Q: The target is the ribonuclease VapC from Cyanobacteriota: MLLDTSGLLCYVHRDEPQHEKAVQLVDGAGSRLLTHSHVLAELIALALVRRLPRTKVLEFVVDLVDNPDIEIVWVDESRHREAMQLLVNRQDKTYSLCDAVSFVLMRQRGISDALTTDCHFEQEGFIRLLPPAS

The starting binder is a nanobody, numbered sequentially: QVQLVESGGGLVQAGGSLRLSCAASGSLEGVRRMGWYRQAPGKQRELVAAIGSFRLIRYADSVKGRFTISRDNAKNTVYLQMNSLKPGDTAVYYCNLLYGLDDRRANYWGQGTQVTVSS

A: Every structure and binding effect here is computed, not observed.

Q: One candidate changes binder glycine 30 to alanine, leucine 56 to isoleucine, tyrosine 59 to proline and leucine 101 to isoleucine. Leu56 rests on target Phe60, Asp63 and Leu64, and Leu101 on Glu59 and Val62; the others only graze the target. Is the result a worse binder than the start?

A: Yes, it is predicted to bind worse, so the start remains the baseline. No reliable pose emerges, and no single substitution can be blamed.

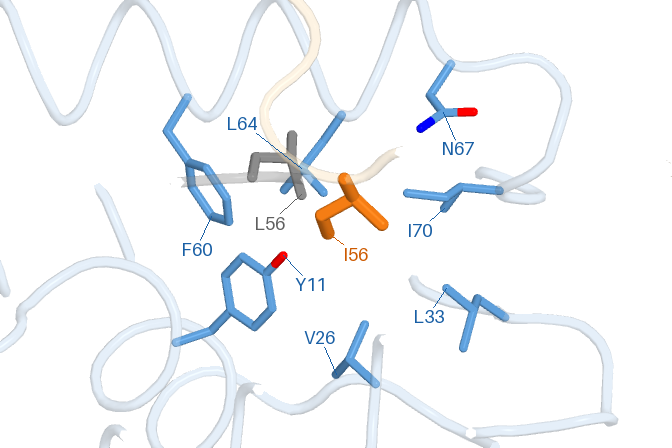
Leucine 56 to isoleucine near target Phe60 and Leu64, with the old side chain gray, the new one orange and target residues blue. Here and below, any dashes link polar atoms that lie close in one sampled model; a bond that most other predictions lack is treated as absent in the text.

Q: Take glycine 30 to aspartate, arginine 55 to aspartate, isoleucine 57 to lysine and arginine 58 to lysine. Gly30 skims target Lys56 and Glu59, Arg55 makes a backbone hydrogen bond to Tyr11, Ile57 brushes Tyr11 and Asp27, and Arg58 lies against Asn67 and Pro68. Would this hurt the binder's grip?

A: No, it is predicted to improve it, and all four substitutions enter the baseline. Lys57 forms a salt bridge with target Asp27, Asp55 keeps the backbone bond, and Lys58 makes lighter contact. Binder Glu29 gains a backbone bond to target Lys56. The new charge pair may help, though its share is not isolated.

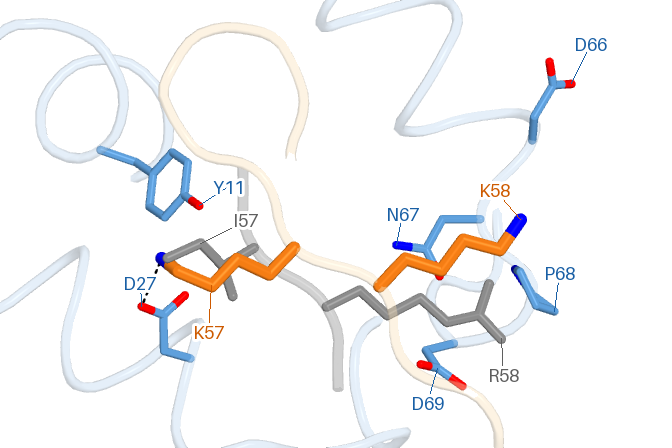
Isoleucine 57 to lysine and arginine 58 to lysine, with target Asp27, Asn67 and Pro68.

Q: Binder Lys57 both packs and pairs with target Asp27. Is lysine 57 to arginine likely to make the binder stickier?

A: No, it is predicted to be less sticky, and lysine stays. Arginine keeps the salt bridge but loses the packing, although binder Leu56 gains contact with target Tyr11. Shape seems to matter here as well as charge.

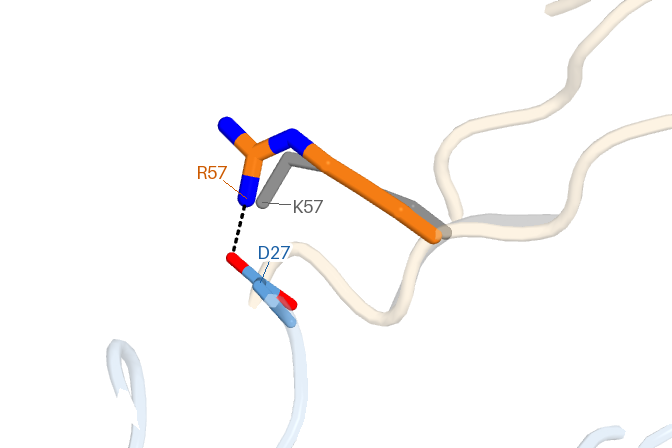
Lysine 57 to arginine beside target Asp27.

Q: Consider glutamate 29 to arginine, valine 31 to threonine and leucine 56 to histidine. Glu29 and Val31 make backbone bonds to target Lys56, while Leu56 sits on Phe60, Asp63 and Leu64. Does this candidate bind worse than the baseline?

A: Yes, far worse in the prediction, with no dependable pose. Polar histidine may suit that largely hydrophobic patch poorly, and arginine could repel target Lys56.

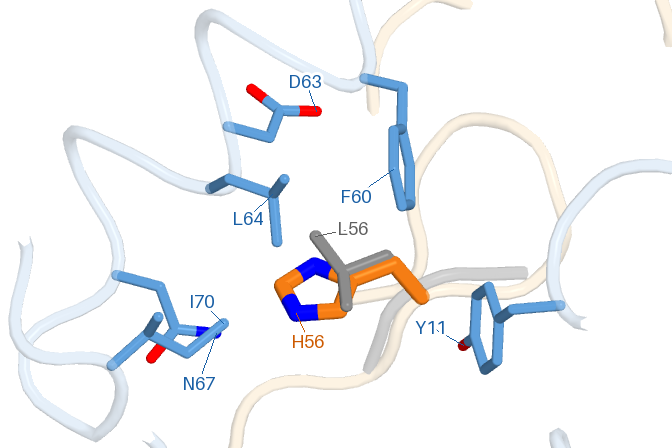
Leucine 56 to histidine, laid onto the earlier pose near target Phe60, Asp63 and Leu64.

Q: Binder Phe54 nestles among target Val12, Lys56, Val57 and Phe60. Would phenylalanine 54 to tryptophan hurt the grip?

A: Yes, predicted binding weakens greatly, and the complex cannot be placed with confidence. Tryptophan is also aromatic, but its larger ring probably does not fit a site that phenylalanine matches closely.

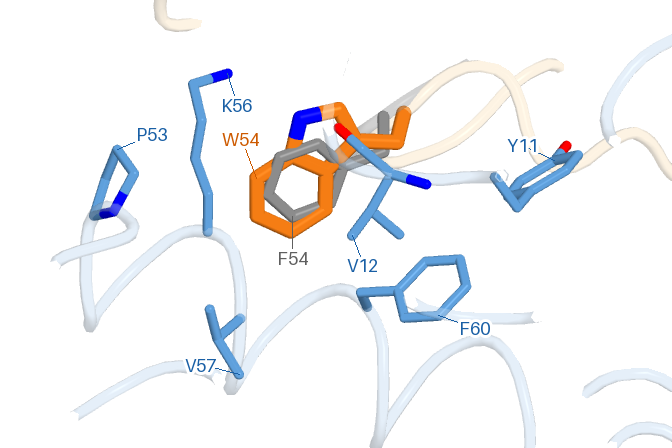
Phenylalanine 54 to tryptophan among target Val12, Lys56, Val57 and Phe60.

Q: Binder Ser53 touches target Lys56 and Phe60 and hydrogen-bonds to Glu59. Is serine 53 to glycine likely to make it stickier?

A: No, it is expected to be far less sticky, and no clear pose remains. Glycine removes the hydroxyl and adds flexibility, which may loosen the CDR2 loop against the target helix.

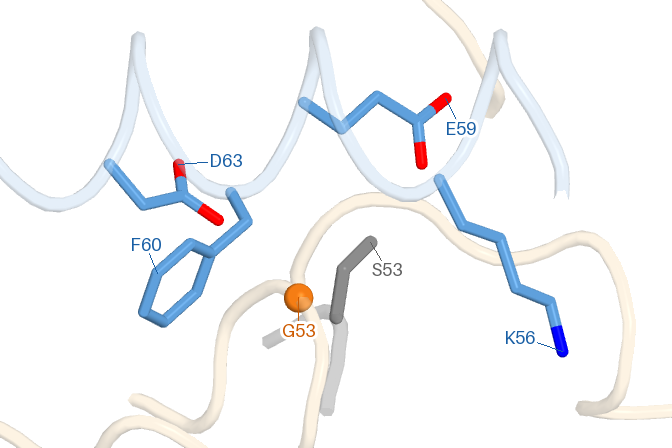
Serine 53 to glycine near target Lys56, Glu59 and Phe60.

Q: What about valine 31 to glutamate, phenylalanine 54 to leucine and lysine 57 to isoleucine? The old residues supply the backbone bond to target Lys56, the packing around Val12 and Phe60, and the Asp27 salt bridge. Is this a worse binder?

A: Yes, it is computed to bind far worse, without a trustworthy pose. Isoleucine cannot pair with Asp27, and leucine may underfill the phenylalanine site, but these effects cannot be separated.

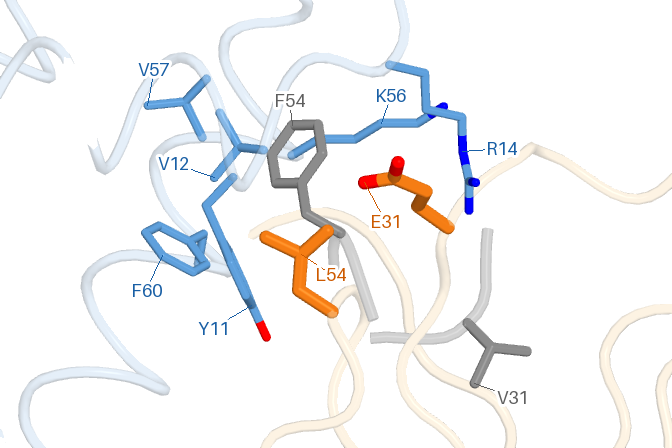
Phenylalanine 54 to leucine and valine 31 to glutamate, with target Val12, Lys56 and Phe60.

Q: Binder Gly100, in CDR3, just brushes target Glu59. Would glycine 100 to isoleucine hurt the grip?

A: No, predicted binding improves, and Ile100 joins the baseline despite making no lasting target contact. Binder Arg32 gains a salt bridge to target Glu59. Binder Ser53 now packs against Glu59 and bonds to the Lys56 backbone instead of packing on that residue, while binder Glu29 and Val31 lose their backbone bonds. The effect looks indirect, perhaps through a stiffer CDR3 shifting the neighboring loops.

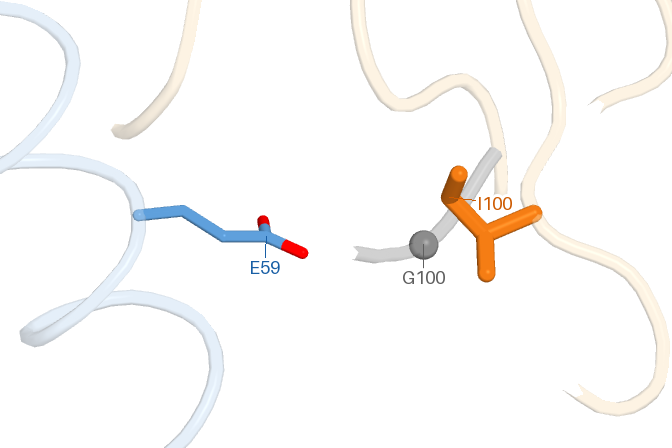
Glycine 100 to isoleucine near target Glu59.

Q: Binder Arg32, in CDR1, leans on target Glu59 and forms salt bridges with it and Asp63. Is arginine 32 to asparagine likely to be stickier?

A: No, it is predicted to be much less sticky. Asparagine still touches and hydrogen-bonds to Glu59, but both salt bridges vanish. This acidic stretch of helix apparently wants a long, positive side chain.

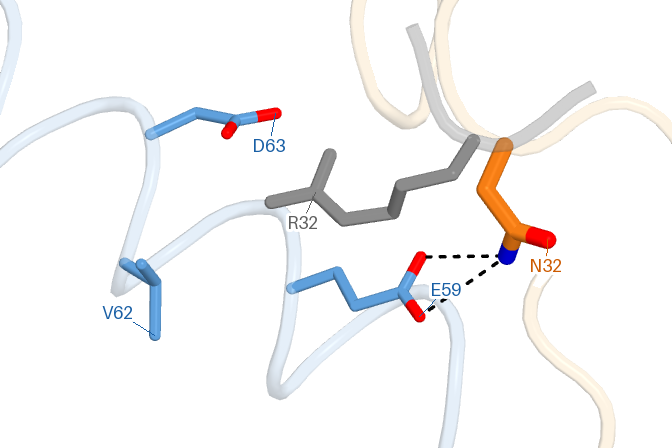
Arginine 32 to asparagine beside target Glu59, Val62 and Asp63.

Q: Another candidate has methionine 34 to alanine, leucine 101 to isoleucine and alanine 106 to valine. None of these binder residues consistently touches the target in the baseline. Does it bind worse?

A: No, it is predicted to bind better, and all three are carried forward. The new residues also lack stable target contacts, so contacts do not explain the gain. Ile101 appeared in an earlier losing candidate, showing that a combined result does not judge each member.

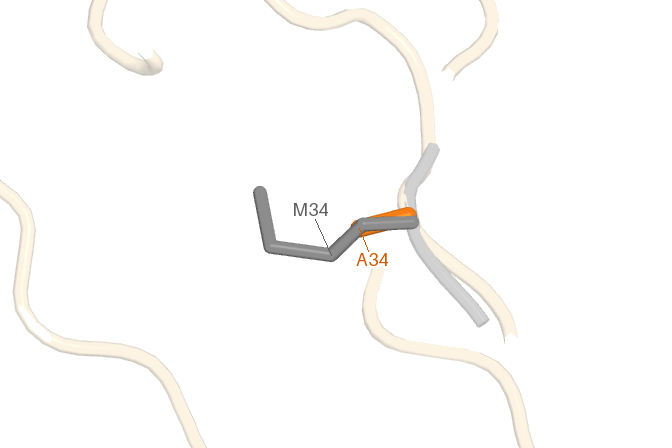
Methionine 34 to alanine, with no target residue close enough to draw.

Q: Take phenylalanine 54 to valine, aspartate 55 to valine, leucine 56 to asparagine and tyrosine 59 to histidine. Phe54 fills its site by target Val12, Asp55 bonds through its backbone to Tyr11, Leu56 now touches Tyr11, Phe60, Asp63, Leu64 and Ile70, and Tyr59 grazes Asp69. Would the grip suffer?

A: Yes, modelled binding falls sharply, and no convincing pose is found. Shrinking one hydrophobic anchor and making the other polar plausibly strips the core of the interface.

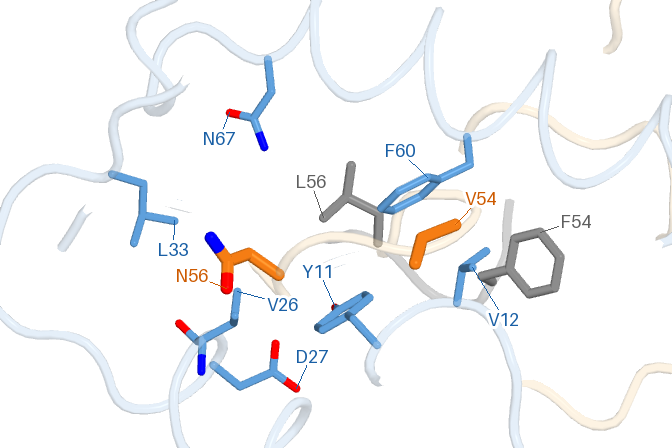
Phenylalanine 54 to valine and leucine 56 to asparagine, with target Tyr11, Val12 and Phe60.

Q: Consider glycine 52 to asparagine, serine 53 to glycine, leucine 56 to methionine and tyrosine 59 to phenylalanine. Gly52 and Tyr59 skim target Asp63 and Asp69 respectively, Ser53 bonds to Lys56 and Asp63, and Leu56 covers the patch around Leu64. Is this likely to be stickier?

A: No, it is expected to be far less sticky, with the pose uncertain. Glycine 53 alone was damaging on an earlier baseline and could be enough here, so this says little about methionine.

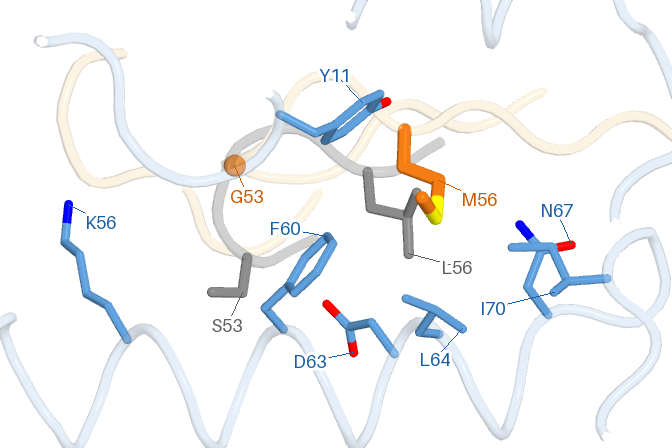
Leucine 56 to methionine and serine 53 to glycine, with target Lys56, Phe60, Asp63 and Leu64.

Q: What of arginine 32 to tyrosine, glycine 52 to phenylalanine, serine 53 to arginine and aspartate 55 to glutamate? Arg32 pairs with target Asp63, Gly52 grazes it, Ser53 tucks against Glu59 and Phe60, and Asp55 bonds to Tyr11. Is this a worse binder?

A: Yes, it is predicted to bind far worse and has no reliable pose. Tyrosine cannot keep the salt bridge, and bulky residues at 52 and 53 probably crowd the target helix.

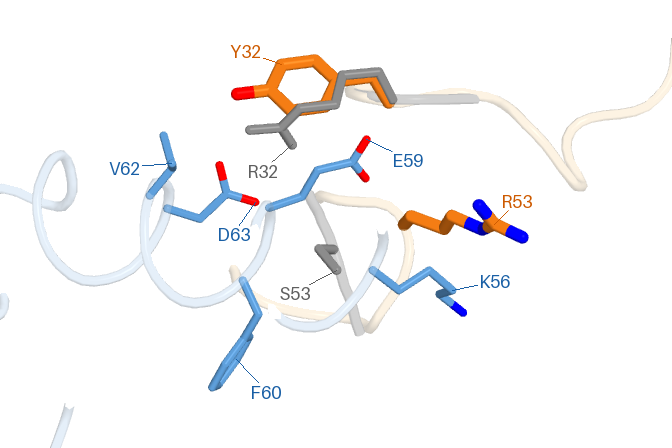
Arginine 32 to tyrosine and serine 53 to arginine, laid onto the earlier pose near target Glu59, Phe60 and Asp63.

Q: Binder Arg105, in CDR3, makes no lasting target contact. Would arginine 105 to glutamate hurt the grip?

A: No, predicted binding holds about steady, and the baseline keeps arginine. Glutamate does not engage the target either, which probably explains why reversing the charge matters little.

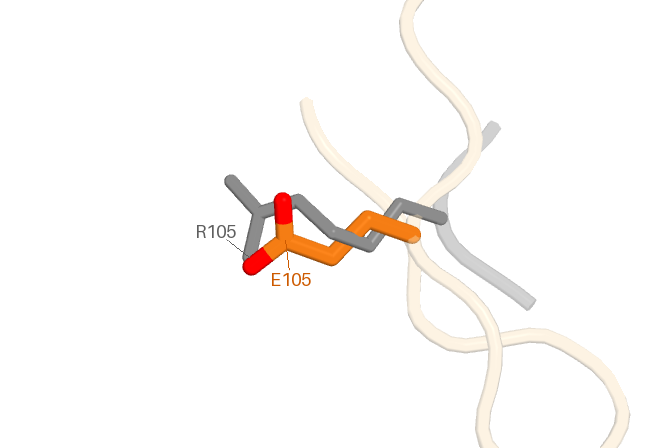
Arginine 105 to glutamate, with no target residue close enough to draw.

Q: Take arginine 32 to threonine, glycine 52 to proline and phenylalanine 54 to valine. Arg32 contacts target Glu59 and Asp63, Gly52 brushes Asp63, and Phe54 sits among Val12, Lys56, Val57 and Phe60. Is this likely to be stickier?

A: No, it is computed to be far less sticky, and its placement is uncertain. It changes two positions that proved sensitive on their own, and proline may also distort CDR2.

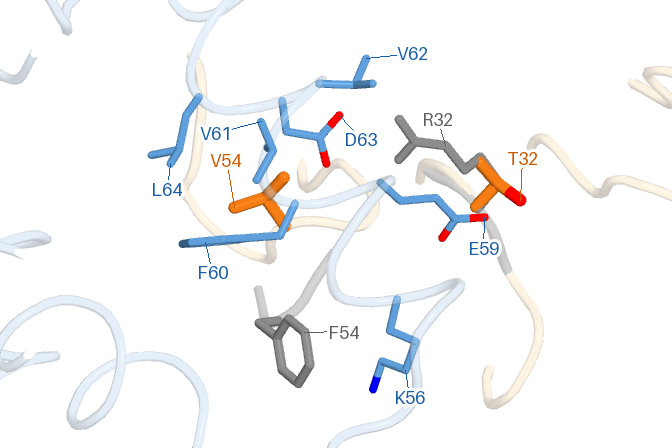
Phenylalanine 54 to valine and arginine 32 to threonine, laid onto the earlier pose near target Lys56, Glu59, Phe60 and Asp63.

Q: Which design is best overall?

A: The baseline carrying Asp30, Ala34, Asp55, Lys57, Lys58, Ile100, Ile101 and Val106 is predicted to bind far better than the start, with a confidently modelled interface.

Its sequence is: QVQLVESGGGLVQAGGSLRLSCAASGSLEDVRRAGWYRQAPGKQRELVAAIGSFDLKKYADSVKGRFTISRDNAKNTVYLQMNSLKPGDTAVYYCNLLYIIDDRRVNYWGQGTQVTVSS

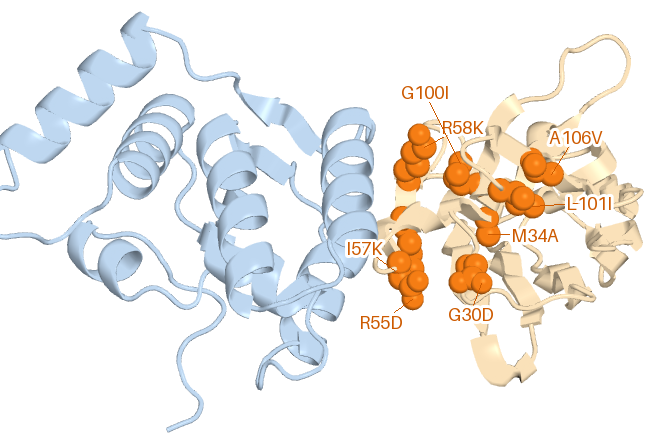
The final complex, with the target pale blue, the binder pale orange and side chains that differ from the start as orange spheres.

Q: What does this target want from a binder?

A: The predictions favor CDR2 lying along the target helix that bears Phe60. Binder Phe54 fits beside target Val12 and Val57, Leu56 covers the hydrophobic patch around Leu64 and Ile70, and small, polar Ser53 hydrogen-bonds to the helix. Position 55 reaches target Tyr11 through its backbone, with either arginine or aspartate.

Around that core, the predictions favor positive residues facing target acids: Arg32 by Glu59 and Asp63, and lysine rather than arginine at 57 for Asp27. Framework Lys64 also pairs with target Asp69, and binder Lys58 rests on Asn67 and Pro68. Isoleucine at 100 appears to help indirectly.

They argue against tryptophan at 54, glycine at 53 and losing the charge at 32. Smaller residues at 54 and replacements at 52 or 56 also look risky, though these appear only in combinations.